Scientist: An arginine on one helix of the target hydrogen-bonds to the backbone of this nanobody's CDR3 loop. The target is a DUF3606 domain-containing protein from Bradyrhizobium.

Its sequence is: MLSSRPPRPIRTTLDLANAVQVKSVRRRLRISNTDLVRIVDKIGNSLTAIEKEVEIEKLTVQQCNAKDTPTTLE

The starting nanobody is: QVQLVESGGGLVQPGGSLRLSCAASGFTVSDYLMIWVRQAPGKGPEWIAYIYGSRPTIRDDSTKGRFTISRDNAKNTLYLQMTSLKPEDTALYYCARDNGSYDADDYRGPGTQVTVSS

Structure prediction before any mutation:
């Protein structure tokens, strides 16, 4: 049984010119505008890629704070 | 206290040029992401250019090759040089400073009006 919720065309890229979208994205990802533009400059404007990069950076901060923490399972 | 005051707007003919200024006080502009934003009637706000550190970035679409953002650290002032102005560039232009938060509005000035009309 398919979900009754209609599929919605979603933007797959972030348009930095669109300040409303920028605000929505930064609030959803809980990052500052400074962090958002830095990430876009690094990896481009794909929303999926930006979301993954934000996640990776948050995990990296955790590893740095836990200095010398052994790698868990690979 | 953080304050931003824009100037340099006005009425200009198509093809003309203007330089907008954003005088900042209460903080050092080189320490923050600074953004030029424009608001045309009936449209949402549009980021047109930003600068952080030494790397200016110009939005690539309708302003490509026509606008340049710069900063004078000695005067604590941000600039937007606009050339080849078009009627669709008519808007209120303001500068904004990132506040480091995901949910608060950026600091901004009251803006300066740019009107491009023959």
């Amino acid at each position: 049984m398919l979900s009754s919720r209609p599929p919605r065309p979603i933007r797959t890229t972030l348009d930095l010119a669109n300040a409303v979208q920028v605000k929505s994205v930064r609030r959803r990802l809980r990052i500052s505008n400074t962090d958002l533009v830095r990430i876009v400059d690094k990896i481009g404007n794909s929303l999926t890629a930006i979301e993954k990069e934000v996640e990776i950076e948050k995990l990296t901060v955790q590893q740095c704070n836990a200095k010398d923490t052994p790698t868990t399972l690979e | 206290q953080v304050q931003l005051v824009e100037s340099g707007g006005g009425l200009v003919q198509p093809g003309g040029s203007l330089r907008l200024s954003c005088a900042a006080s209460g903080f050092t502009v080189s320490d923050y992401l600074m953004i030029w934003v424009r608001q045309a009637p009936g449209k949402g706000p549009e980021w047109i250019a930003y600068i952080y550190g030494s790397r200016p970035t110009i939005r690539d679409d309708s302003t490509k090759g026509r606008f340049t953002i710069s900063r004078d650290n000695a005067k604590n002032t941000l600039y937007l040089q606009m050339t080849s102005l078009k009627p669709e560039d008519t808007a209120l232009y303001y500068c904004a400073r990132d506040n480091g938060s995901y949910d608060a509005d950026d600091y901004r000035g009251p803006g300066t009006q740019v009107t491009v009309s023959s």

How do they meet?

Colleague: All structures and outcomes here are computed, with no experimental check. Numbering runs sequentially along each chain, not by an antibody scheme, making that arginine R26. The binder's framework P45 and W47 lie against the region around target A17 and A19, while binder L33, W47 and Y50 gather around target V37.

Scientist: The first trial is D98S+D105W, in CDR3. What do those aspartates touch?

Colleague: D98 rests against target N33 and hydrogen-bonds to T34, and D105 forms a salt bridge with target K23. The pair is a large predicted loss, with no reliable binding pose. Removing either set of polar contacts could be responsible.

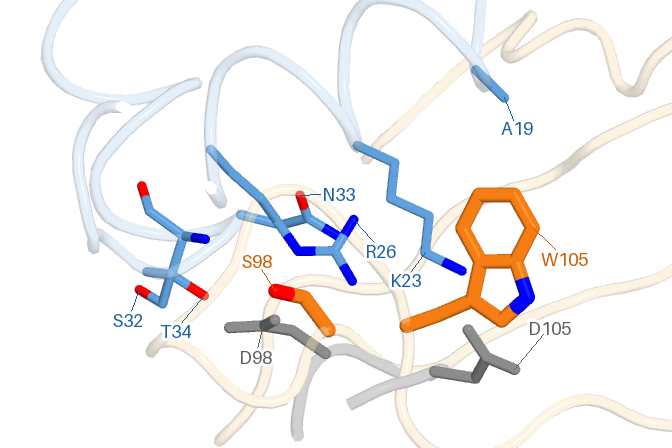
D98S+D105W is overlaid on the earlier pose near target K23, N33 and T34, with old side chains gray, new ones orange and target residues blue. Throughout, dashed lines are the polar contacts of just the one model drawn; the discussion ignores those that don't recur across predictions.

Scientist: What about N99A+A104R?

Colleague: Binder N99 has no consistent contact, and A104 makes a backbone hydrogen bond to target R26. The variant ranks higher and becomes the incumbent, the design that further changes build on. R104 keeps that bond, A99 has no regular partner, and binder S101 gains a backbone bond to R26. The loop may sit better, though neither change can be credited alone.

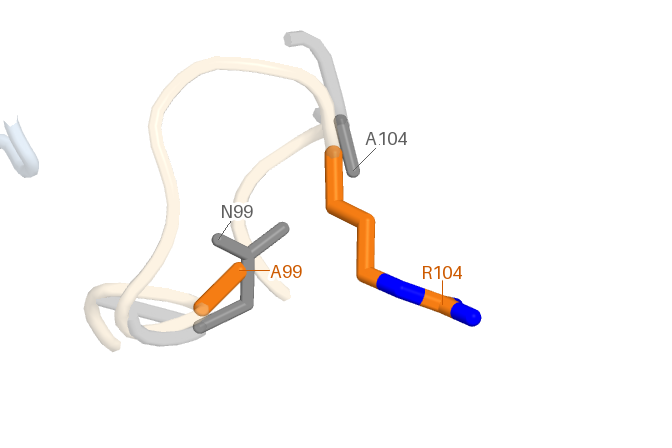
N99A+A104R is shown, with no target residue close enough to draw.

Scientist: How does L33H+R59F fare?

Colleague: Binder L33, in CDR1, sits against target N33, T34 and V37, and R59, in CDR2, against target L16. This ranks far lower and has no dependable placement. A polar histidine may suit the V37 patch poorly, but R59F could also contribute.

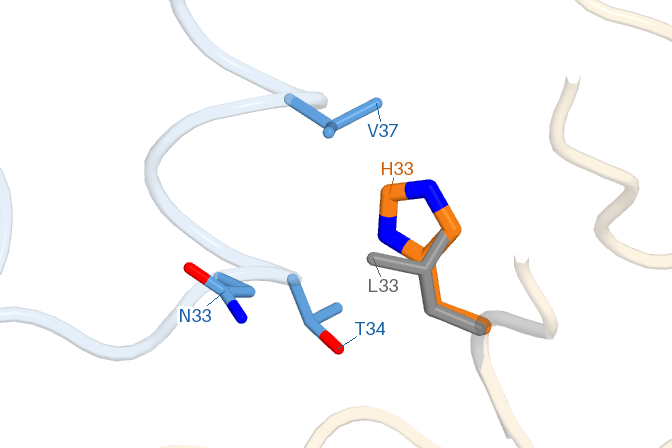
L33H is overlaid on the earlier pose beside target N33, T34 and V37.

Scientist: And D98R by itself?

Colleague: In the incumbent, D98 hydrogen-bonds to the backbone of target N33 and T34 and to the T34 side chain. Arginine is predicted to be very damaging, leaving the pose uncertain. A small carboxylate suits the exposed backbone NH groups at the start of a helix, a role that a long cation probably cannot fill.

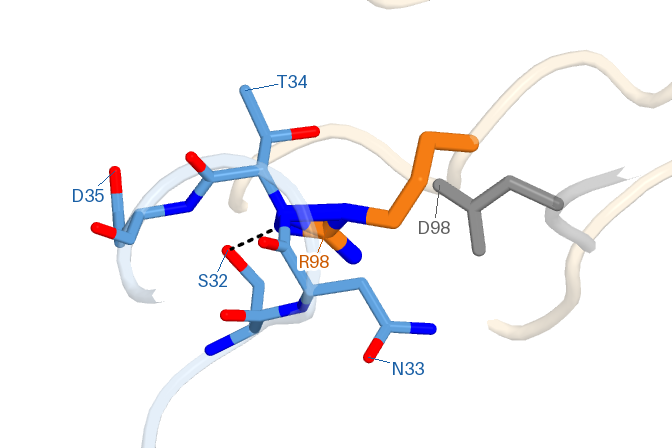
D98R is shown with target S32, N33, T34 and D35.

Scientist: What happens with Y50W+Y102M?

Colleague: Y50, in CDR2, contacts target L16 and V37 and hydrogen-bonds to D41. Y102, in CDR3, lies against target R27, R30 and I31, bonding to R30 and, through its backbone, to R26. The pair is computed to be strongly unfavorable, and no clear pose emerges. Both hydroxyls disappear and both shapes change, so either site could explain it.

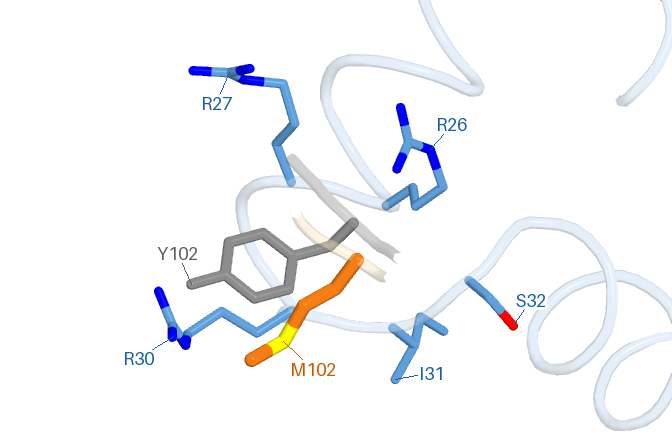
Y102M is shown among target R26, R27, R30 and I31.

Scientist: What does G100V do?

Colleague: G100, in CDR3, only grazes target S32. Valine is predicted to be advantageous and joins the incumbent. It too just brushes S32, so contacts don't explain the gain. Perhaps replacing a flexible glycine steadies the loop.

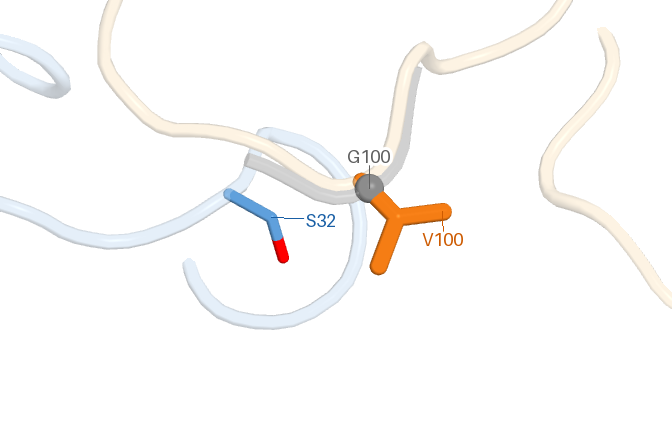
G100V is shown beside target S32.

Scientist: How about Y52D?

Colleague: Y52, in CDR2, leans on target T34. Aspartate ranks far lower, with no trustworthy pose. A short, charged side chain is probably a poor substitute for the ring's nonpolar surface against threonine.

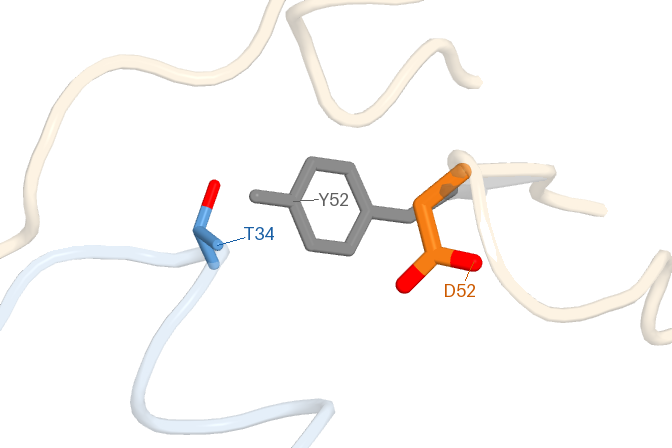
Y52D is overlaid on the earlier pose next to target T34.

Scientist: And S101G+D103E, in CDR3?

Colleague: S101 and D103 make backbone hydrogen bonds to target R26 and R27, respectively. The result is a large predicted loss, and the binder's placement is unresolved. Backbone bonds depend on loop shape, which glycine's freedom or glutamate's extra length might disturb.

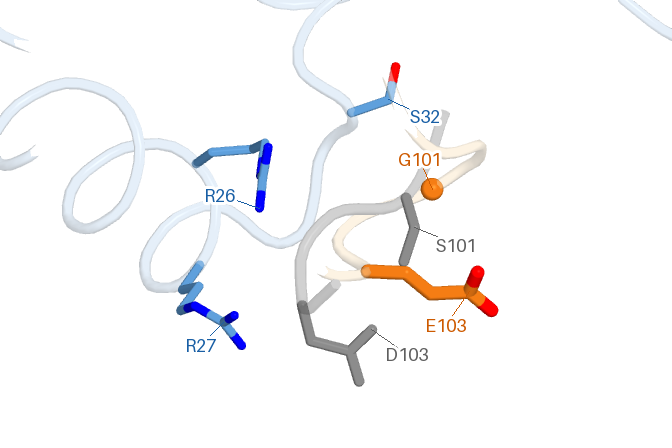
S101G+D103E is shown with target R26, R27 and S32.

Scientist: Where does L33F+D105L rank?

Colleague: Binder L33 touches target N33, T34 and V37, while D105 pairs with target K23. The variant ranks far below the incumbent and lacks a reliable pose. Phenylalanine may crowd its site, and leucine cannot form the salt bridge, but these effects aren't separated.

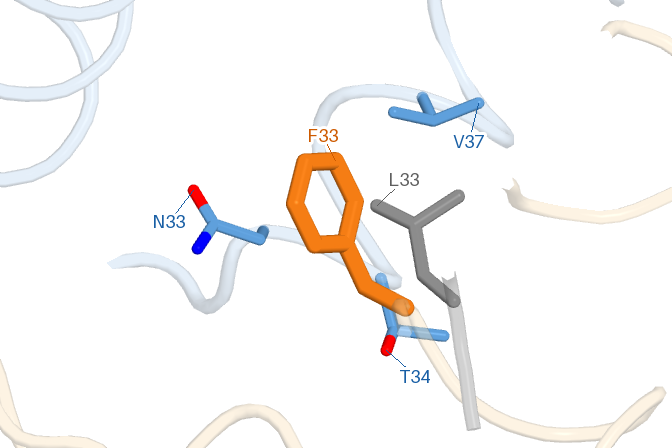
L33F is shown against target N33, T34 and V37.

Scientist: What comes of S101F+D103L?

Colleague: These again replace the residues whose backbones bond to target R26 and R27. The pair is predicted to be highly damaging, with no convincing arrangement of the complex. Larger, greasy side chains may fit badly in a loop beside charged arginines.

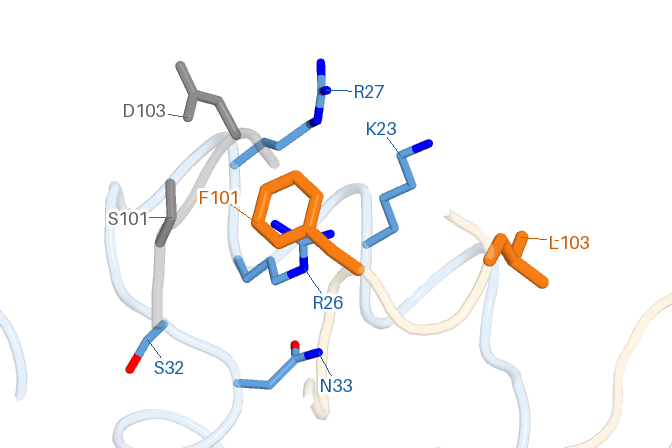
S101F+D103L is overlaid on the earlier pose near target K23, R26, R27 and S32.

Scientist: What about Y102E alone?

Colleague: The tyrosine lies along target R27, R30 and I31, with hydrogen bonds to R26 and R30. Glutamate is computed to be strongly unfavorable. It keeps the backbone bond to R26 and still touches R30 and I31, but loses the R27 contact and the R30 hydrogen bond. Binder L33 also loses touch with target T34. An acid looks attractive beside arginines, yet this site seems to prefer a broad ring against their side chains.

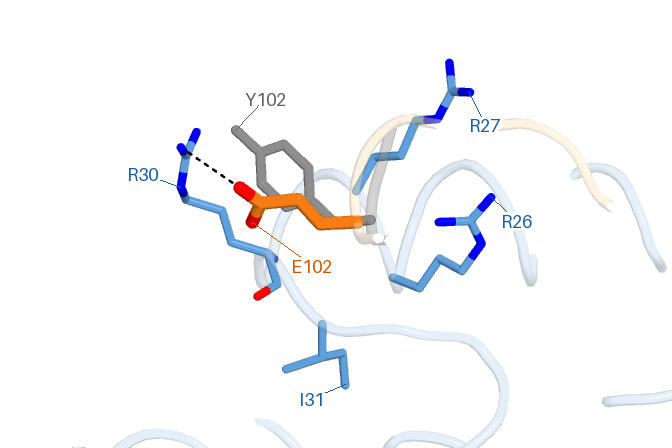
Y102E is shown with target R26, R27, R30 and I31.

Scientist: How does Y50M+R104Y do?

Colleague: Y50 spans target L16, V37 and D41, and R104 has its backbone bond to target R26. This ranks much lower, without a well-defined pose. Methionine cannot replace the hydroxyl's bond to D41, a plausible cause, although R104Y may matter too.

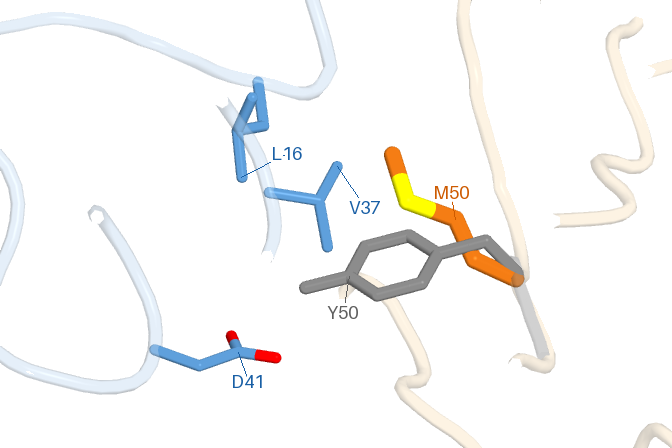
Y50M is overlaid on the earlier pose beside target L16, V37 and D41.

Scientist: And S101Q?

Colleague: S101 meets target R26 through a backbone bond. Glutamine is a large predicted loss and leaves the pose in doubt. Since it has the same backbone, serine's small polar side chain may help shape the loop. That would also fit the paired trials containing glycine and phenylalanine.

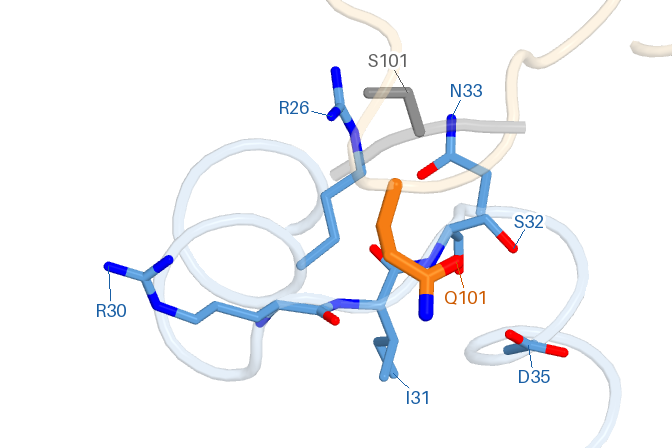
S101Q is overlaid on the earlier pose near target R26, I31, S32 and N33.

Scientist: What happens with Y52H?

Colleague: This exchanges the ring resting on target T34 for another ring. It is predicted to be very damaging, and no dependable pose results. Histidine is smaller and more polar, so aromaticity alone appears insufficient.

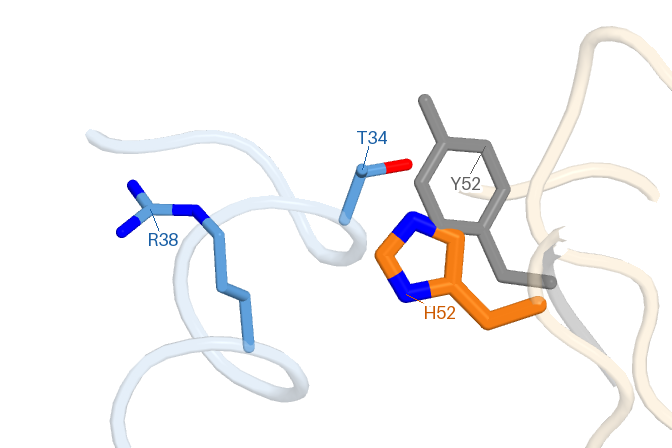
Y52H is overlaid on the earlier pose with target T34 and R38.

Scientist: And with Y52L?

Colleague: The same tyrosine contact with target T34 is at stake. Leucine is predicted to be tolerated, ranking about level, so the incumbent keeps Y52. L52 still rests on T34. Set beside aspartate and histidine, this suggests that nonpolar surface matters more here than a ring or hydroxyl.

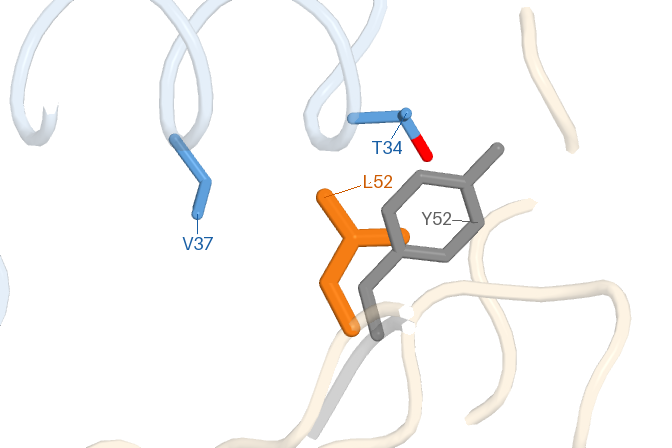
Y52L is shown beside target T34 and V37.

Scientist: How about Y102G+R104L?

Colleague: Both old residues make backbone bonds to target R26, and Y102 also covers target R27, R30 and I31. The pair ranks far lower and cannot be placed reliably. Losing the ring and loosening the loop could explain it, with leucine's share unknown.

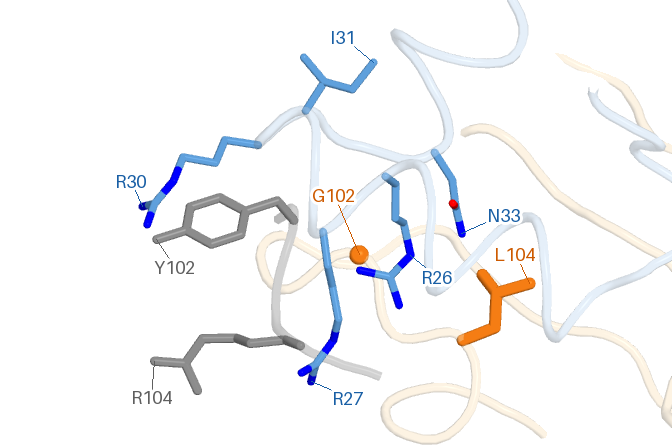
Y102G+R104L is overlaid on the earlier pose near target R26, R27, R30 and I31.

Scientist: What does L33F+Y52Q do?

Colleague: Binder L33 and Y52 both touch target T34, and L33 also meets target N33 and V37. Together the changes are a large predicted loss. F33 keeps N33 and V37 but loses T34, Q52 only skims T34 and V37, and binder W47 loses target L16. Binder D98 gains a hydrogen bond to target N33, and D105 a salt bridge to target R27, but these apparently cannot offset the poorer packing.

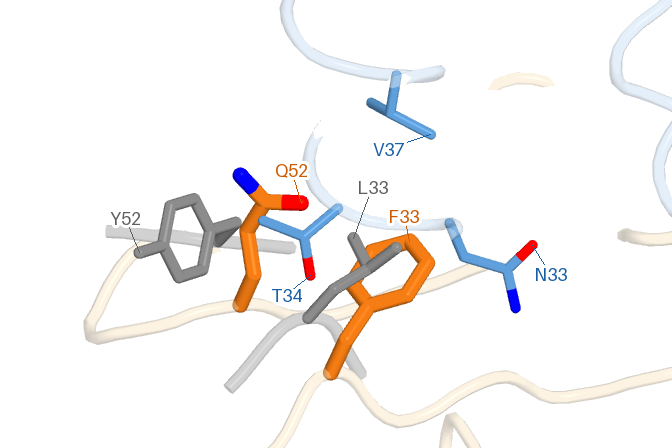
L33F+Y52Q is shown with target N33, T34 and V37.

Scientist: How does T57S+D106E fare?

Colleague: T57, in CDR2, has no persistent contact, and D106, in CDR3, hydrogen-bonds to target N33. The pair is computed to be favorable and becomes the incumbent. S57 still has no regular partner, and E106 keeps the bond. Elsewhere, binder D98 gains a hydrogen bond to target N33, while target R26 gains packing from Y102 and a salt bridge from D105. The longer acid may let CDR3 settle better, but its effect isn't isolated from T57S.

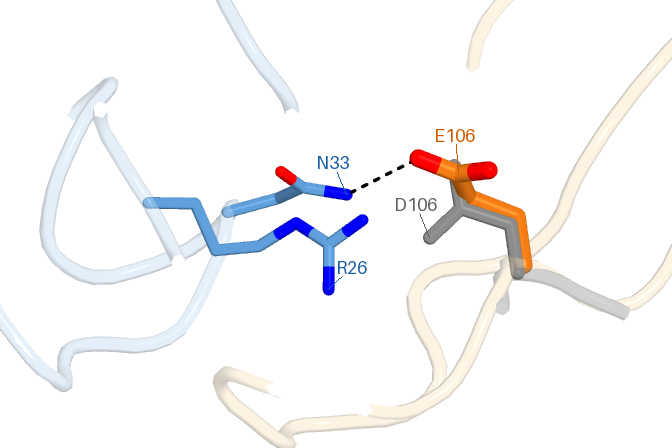
D106E is shown with target R26 and N33.

Scientist: What about R55H+Y102Q?

Colleague: R55, in CDR2, makes no lasting contact. Y102 now lies against target R26, R30 and I31, with hydrogen bonds to both arginines. The variant ranks far lower, with no credible pose. Loss of the ring is the likelier cause, given Y102E, though R55H can't be excluded.

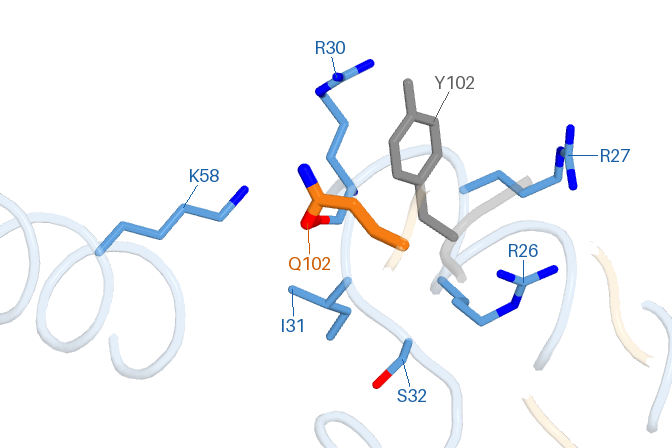
Y102Q is shown among target R26, R27, R30 and I31.

Scientist: Which design ranks highest overall?

Colleague: The one carrying N99A+A104R, G100V and T57S+D106E. It ranks far higher than the start, and its interface is predicted with confidence.

Its sequence is: QVQLVESGGGLVQPGGSLRLSCAASGFTVSDYLMIWVRQAPGKGPEWIAYIYGSRPSIRDDSTKGRFTISRDNAKNTLYLQMTSLKPEDTALYYCARDAVSYDRDEYRGPGTQVTVSS

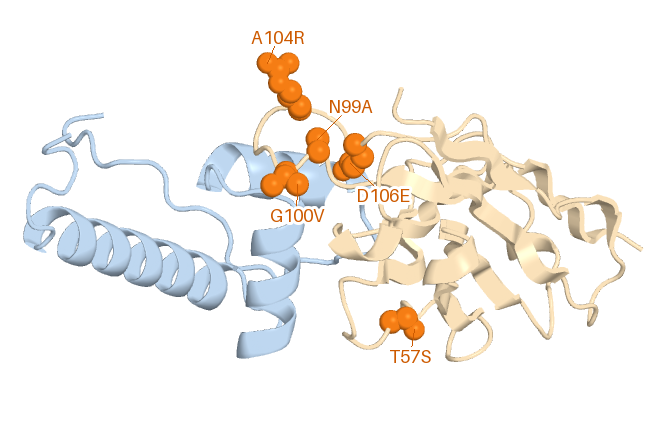
The whole final complex is shown, target pale blue and binder pale orange, with side chains that differ from the start as orange spheres.

Scientist: So what does this target want from a binder?

Colleague: The predictions favor nonpolar packing around target L16, T34 and V37. On the binder, that means leucine at 33, tyrosine at 50, which also reaches target D41, and tyrosine or leucine at 52, although the evidence at 33 and 50 comes only from paired changes. Framework P45 and W47 add packing and backbone bonds to target A19 and A17, but no trial tests them.

In CDR3, they favor aspartate at 98 for target N33 and T34, serine at 101, and tyrosine at 102 against target R26, R30 and I31. The backbone from 101 to 104 holds target R26 and R27, while acids at 105 and 106 meet target K23, R26 and N33. The predicted gains come from changes that preserve the replaced residues' contacts or alter positions with little contact. The predictions argue against reversing the charge at 98, enlarging 101, giving up the ring at 102, or putting a charged or strongly polar side chain at 52.